Swaps in a nanobody designed against a DUF1842 protein

The target, a DUF1842 domain-containing protein from Bacteroidota: MEIEIFTICDHAQDTGGKLFIIGTFDMINSPAFPMVYPAFTIAGRMRFSRKEIGEHSFRIRALDPQGKELIQPIEGQIGIGEPAPFADYASTNFVINLQQVKLEYPGTYTFELYIDEEWKTGLKLMAIKPQ

The starting nanobody: QVQLVETGGGLVQAGGSLRLSCAASGNISSIRTMGWFRQAPGKQRELVAAITSSGLRIYADSVKGRFTISRDNTKGSVYLQMNSLKPEDTAVYYCAADVRGRVYPNYDYWGRGTQVTVSS

Here is the predicted structure of the unmutated complex.
């Protein structure tokens, strides 16, 4: 399996199997910490081969600059069925909205994606207190 | 428009099981995500479980291993099998549906809710 898309953004939706992703970002600024970030979205697309038909575990962790869980881990299962005719993979999208996220410290926040308990990818969000 | 009607709530002893059902009607082909939320008195509404049209199922940590969400896309129905129930599972349970494929809390359509009470 492979991760085709994994990002954070202002808005995303899955309409008819197409991901609409608006306003990706990697940095936020705040005059003060702690702060509460009103809303953002984690969006992705994953590809599974024919050999990977069946159930898979799914986990997203979000960590603050001190390695503490920013939110409860997002955990679930993915049921992968038969790919379309002539396709050698099946795709699945996810759109996960987060609201009222407390950012305790400035620094680097990390978002990690695990499939079948194996780390697949990560991304970083920089929270900055400008001068 | 989508309408959602929950059934299957009630009173059960701790350790027991319940199965919640949610029937969707109207433009059910537009629904991308269905989910169950719950709200206990004095607490904020929380996601219990969600299932997307692509087969992703997500559970709150407090119910993982005990609750199972399933979906009948043909009927536009979603189900929540609740096993090993605890008094802390006592809440009003809401069915919700989202046409934008989102998992967390701002779904487009909501049912009226069904009461689940777990006695000690």

The site lies mostly on target strands. The binder's CDR2 loop runs alongside target E75 to G79, CDR3 reaches target V95 to Q99, and CDR1 meets target D14. Numbering is sequential along each chain, not by an antibody scheme. All structures and binding changes are computed by a model, not measured. Each trial makes swaps in the baseline, the best design so far.

1. If we introduce S54G, does predicted binding go down? Result: No, it goes up. In CDR2, binder S54 rests against target T92, whereas G54 hydrogen-bonds to it through the backbone. Binder R32 also gains packing on target D14. Lacking a side chain, glycine may let the loop settle closer. S54G joins the baseline.

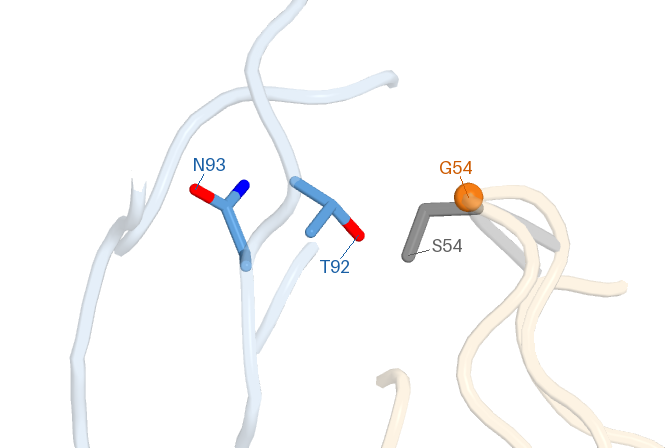
S54G beside target T92 and N93, with the old side chain gray, the new one orange and target residues blue. Each close-up shows one of several predicted models, with close polar atoms joined by dashes; the text follows the consensus of the predictions, so the two can differ.

2. Should we expect V99L, Y104R, P105K and D108Q to boost binding? Result: No, expect about the same. In CDR3, binder R104 keeps the tyrosine's packing on target I96 and adds N97 and L98. Like proline, K105 lies against target Q99, and both new residues make backbone hydrogen bonds to target N97. Binder position 99 still only grazes the target, and 108 stays clear. The added contacts bring no evident gain, so the baseline stands.

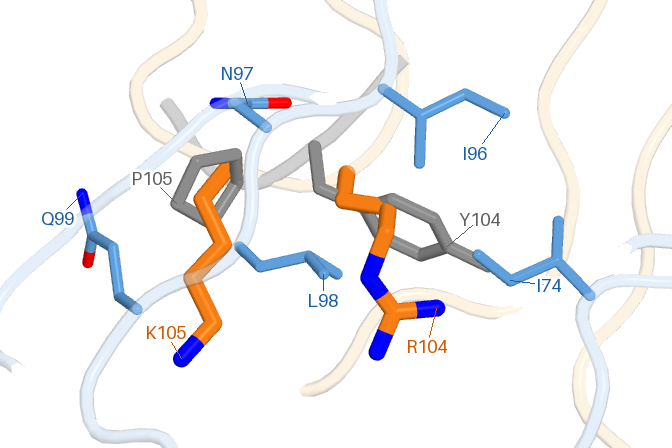
Y104R and P105K near target I96, N97, L98 and Q99.

3. What do G54Q, L56G, R57F and I58T do to predicted affinity? Result: They reduce it sharply. The model finds no reliable placement for this variant. In the baseline, binder L56 packs against hydrophobic target F58, I78 and F94, R57 forms a salt bridge with target E55, and I58 meets target I74. Shrinking both hydrophobic side chains and removing the charge could undo CDR2's hold, though no single swap can be blamed.

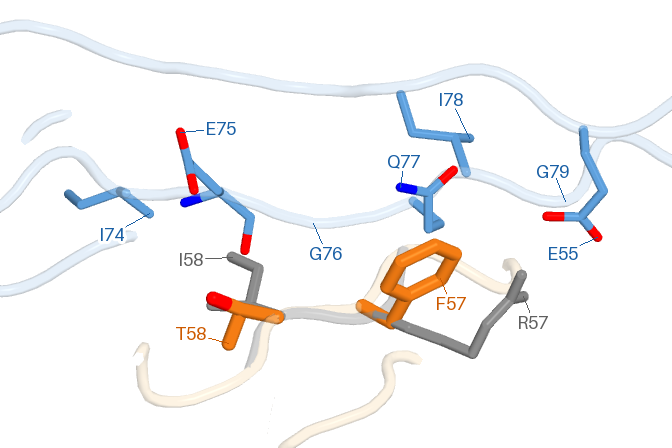
I58T and R57F laid onto the earlier pose, near target E55, I74 and Q77.

4. Are G54A, R57I, I58E and V103A a good or bad idea for predicted binding? Result: Bad idea; it drops steeply. No dependable pose emerges. Binder I57 cannot form the salt bridge to target E55, E58 would put a charge beside hydrophobic target I74, and A103 offers target I96 less surface than valine does. Any of these might contribute, as might the added methyl at 54.

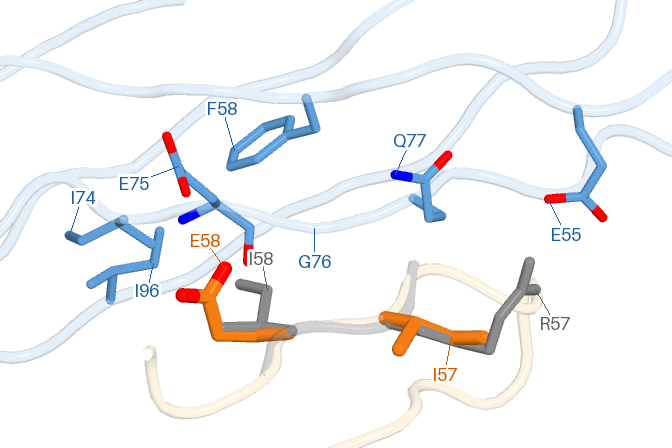
I58E and R57I laid onto the earlier pose, near target E55, I74 and E75.

5. Does the variant with L56Y, Y59N, R100G and R102N retain, exceed or fall short of the baseline's predicted binding? Result: It falls far short. Its position on the target is uncertain. Tyrosine may be too bulky for the hydrophobic patch that binder L56 occupies, and the two lost arginines pack on target Q13 and N97 in the baseline. Binder Y59 bonds to target E75 through its backbone, which asparagine could in principle also do.

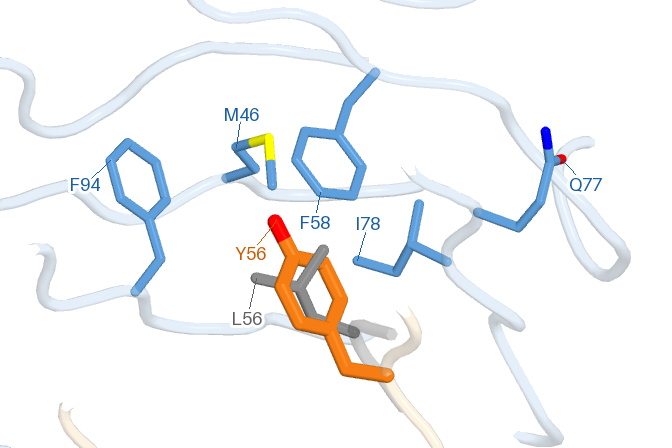
L56Y near target F58, I78 and F94.

6. Consider Y104R alone. Does it raise, lower or preserve predicted binding? Result: It lowers it. Binder Y104 packs on target I96, while R104 lies against target I74 instead, without the N97 bond seen in trial 2. In this setting, a flexible charged chain may cover the hydrophobic surface less well than a ring does. The baseline keeps its tyrosine.

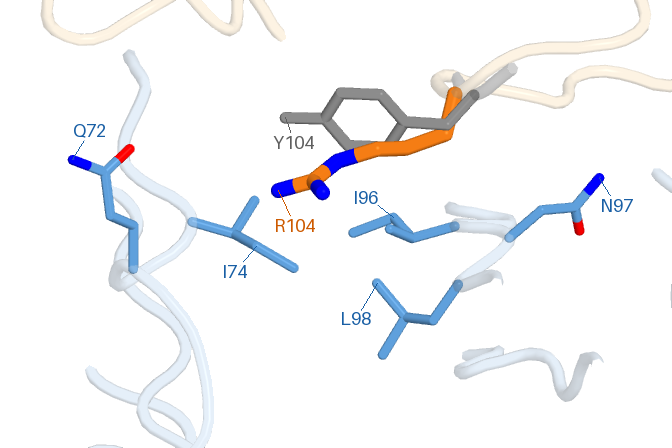
Y104R near target I74, I96 and N97.

7. If we introduce I58L, R100Q, G101L and R102T, does predicted binding go down? Result: Yes, a long way. The model cannot settle on a complex. In the baseline, binder G101 skims target D14 and V95, so leucine may lack room there. The flanking arginines' packing on target Q13 and N97 is also at risk, as is the fit of binder position 58 against target I74.

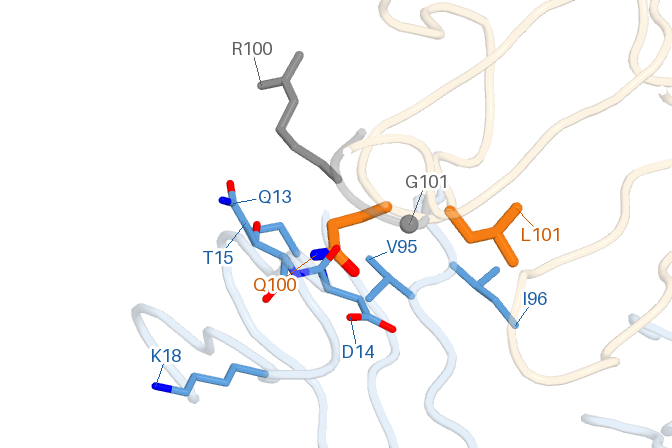
R100Q and G101L laid onto the earlier pose, near target Q13, D14 and V95.

8. Should we expect G101M and R102Y to boost binding? Result: No, expect a large decline. There is no trustworthy pose to inspect. As in trial 7, a sizeable side chain replaces binder G101, which suggests that this part of CDR3 needs glycine's small size or flexibility. Both trials also remove binder R102 from beside target N97, so the explanations cannot be separated.

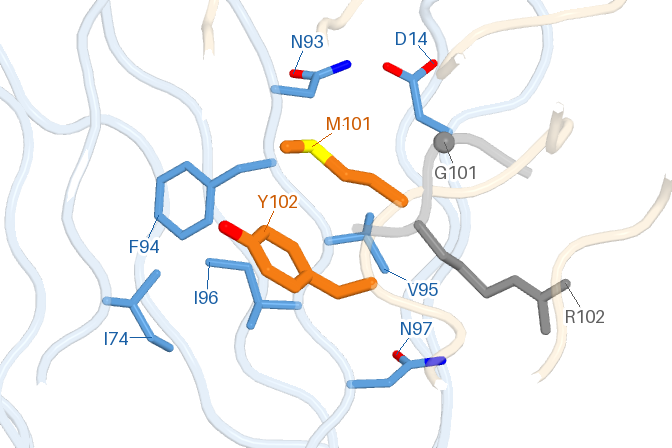
R102Y and G101M laid onto the earlier pose, near target D14, V95 and N97.

9. What do R32Q and Y104D do to predicted affinity? Result: They raise it. The pose shifts. In CDR1, binder R32's salt bridge with target D14 gives way to Q32, which hydrogen-bonds to the D14 backbone and packs on target Q13. Binder D104 leaves target I96 and finds no lasting partner. Binder S53 gains a hydrogen bond to target D14, L56 moves from target I78 to G76, and R100 meets target N97. Lost are binder G55's backbone bond to target G79 and binder I58's packing on target I74. The new seating may suit the site better overall, but neither swap is tested alone. Both join the baseline.

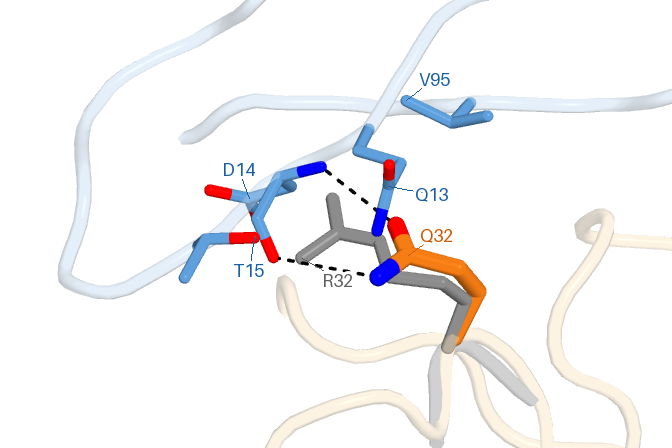
R32Q near target Q13 and D14, with the old binder laid onto the new pose.

10. Are S30A, G55D, L56A and I58R a good or bad idea for predicted binding? Result: Bad idea; it falls heavily. No convincing complex is found. Binder S30, G55 and I58 only brush the target in this baseline, but L56 packs on target F58 and G76, a gap alanine would struggle to fill. Two new charges beside the target strand could add to the cost.

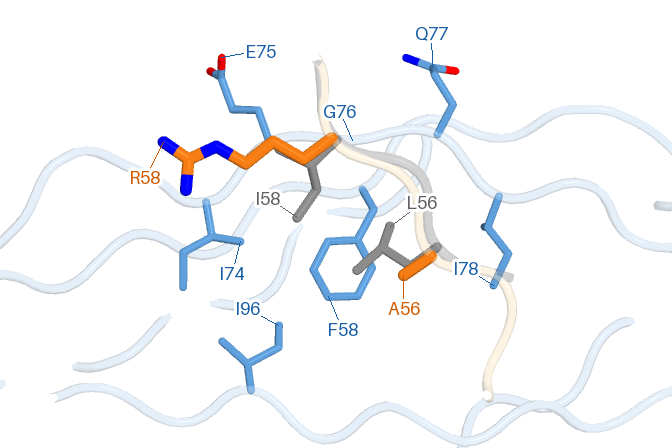
L56A and I58R laid onto the earlier pose, near target F58, I74 and G76.

11. Does the variant with S30A and G55T retain, exceed or fall short of the baseline's predicted binding? Result: It falls short. Binder position 30 loses its faint touch on target Q13. Where G55 only grazes the target, T55 hydrogen-bonds to the backbone of target G79 and, through its own backbone, to target T92. Binder L56 regains target I78. However, the bonds from binder S53 to target D14 and binder G54 to target T92 disappear, and these may be worth more than their replacements.

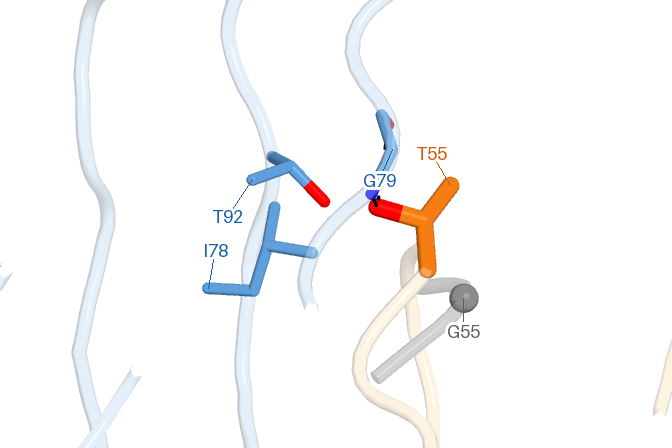
G55T beside target I78, G79 and T92.

12. Consider S30V and V103P. Do they raise, lower or preserve predicted binding? Result: They lower it greatly. The model cannot place the binder with confidence. Binder S30 and V103 have only slight contact with target Q13 and I96, respectively, so lost contacts explain little. Proline restricts the backbone and lacks an amide hydrogen, which might distort CDR3.

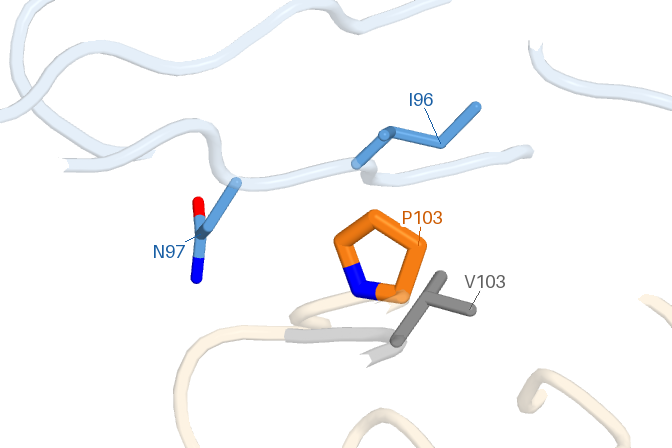
V103P near target I96 and N97.

13. If we introduce G55N, L56D, R57H and V103D, does predicted binding go down? Result: Yes, severely. The binding pose is unresolved. Aspartates at binder 56 and 103 would face hydrophobic target F58 and I96, where burying a charge is costly. Histidine is shorter than arginine and mostly neutral, making it an unlikely substitute in the salt bridge with target E55.

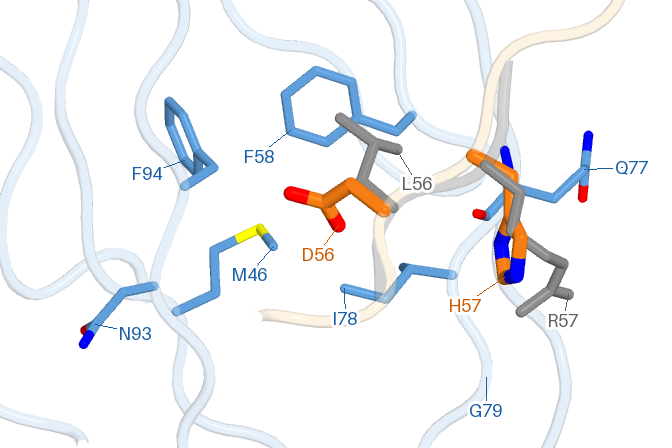
R57H and L56D laid onto the earlier pose, near target F58, Q77 and I78.

14. Should we expect V99L, V103L, D104R and P105K to boost binding? Result: Yes, a boost is likely. Binder L103 packs on target I74 and I96, where valine only brushes I96. Unlike the unengaged D104, binder R104 reaches a target loop, lying against Q72 and hydrogen-bonding to the backbone of P73. Positions 99 and 105 make no steady contact before or after. Arginine at 104 brings no gain in trials 2 and 6, so it may depend on the shifted pose or on leucine covering the hydrophobic patch. All four swaps join the baseline.

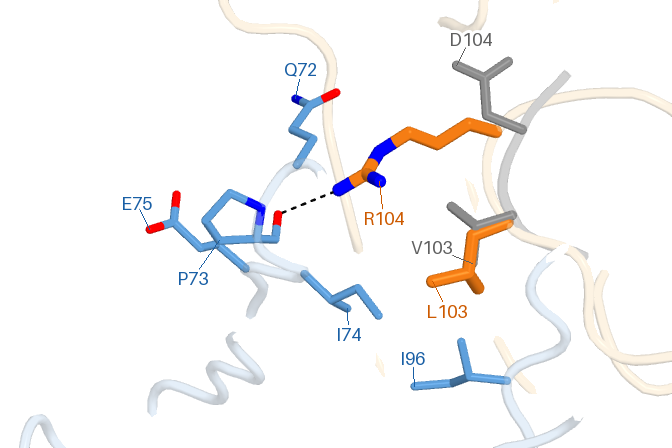
V103L and D104R near target Q72, P73, I74 and I96.

15. What do S29F, G54N, L103V and R104Y do to predicted affinity? Result: They reduce it substantially. Binder N54 hydrogen-bonds to target T92 and the N93 backbone, and L56 gains target Q77, while F29 loses serine's light contact with target D14 and T15. In CDR3, V103 and Y104 merely skim the target, giving up the packing on I74 and I96 and the bond to P73. That loss plausibly outweighs the new CDR2 contacts.

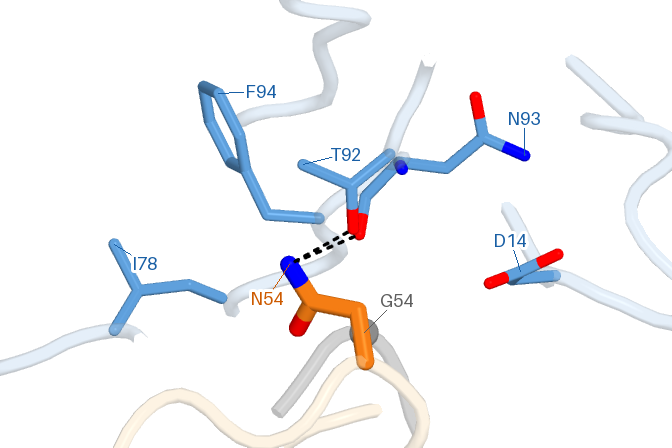
G54N beside target T92 and N93.

16. Are G54I, R57N, G101W and N106T a good or bad idea for predicted binding? Result: Bad idea; it drops sharply. No credible pose remains. Bulky residues replace two binder glycines whose backbones bond to target T92 and N97, and may crowd them out. Binder N57 cannot form a salt bridge with target E55, and T106 may miss asparagine's hydrogen bond to target Q99.

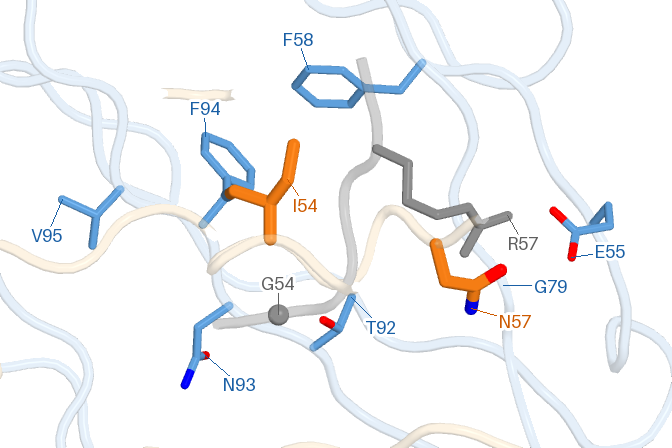
G54I and R57N laid onto the earlier pose, near target E55, T92 and N93.

The best design comes from trial 14. It differs from the start by R32Q, S54G, V99L, V103L, Y104R and P105K, and is predicted to bind far better, with a confidently modelled interface.

Its sequence: QVQLVETGGGLVQAGGSLRLSCAASGNISSIQTMGWFRQAPGKQRELVAAITSGGLRIYADSVKGRFTISRDNTKGSVYLQMNSLKPEDTAVYYCAADLRGRLRKNYDYWGRGTQVTVSS

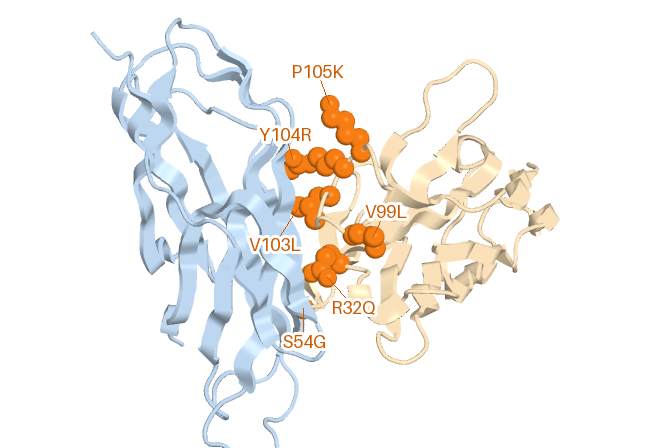
The whole final complex, with the target pale blue, the binder pale orange and side chains that differ from the start as orange spheres.

What does this target want from a binder? The predictions favor leucines at binder 56, against target F58 and G76, and at 103, against target I74 and I96. They favor glycines at binder 54 and 101, whose backbones bond to target T92 and N97, and arginine at 57 to pair with target E55. Polar contacts surround these: binder Q32 and S53 at target D14, R100 and R102 at target N97, and R102 and N106 at target Q99. Binder R104 reaches target Q72 and P73, but is favored only alongside other swaps.

The predictions argue against side chains at binder 54 or 101, replacing L56 or R57, and proline or aspartate at 103. These warnings come from grouped swaps, so each is tentative. Extra contacts alone are no guide, especially when they displace existing ones.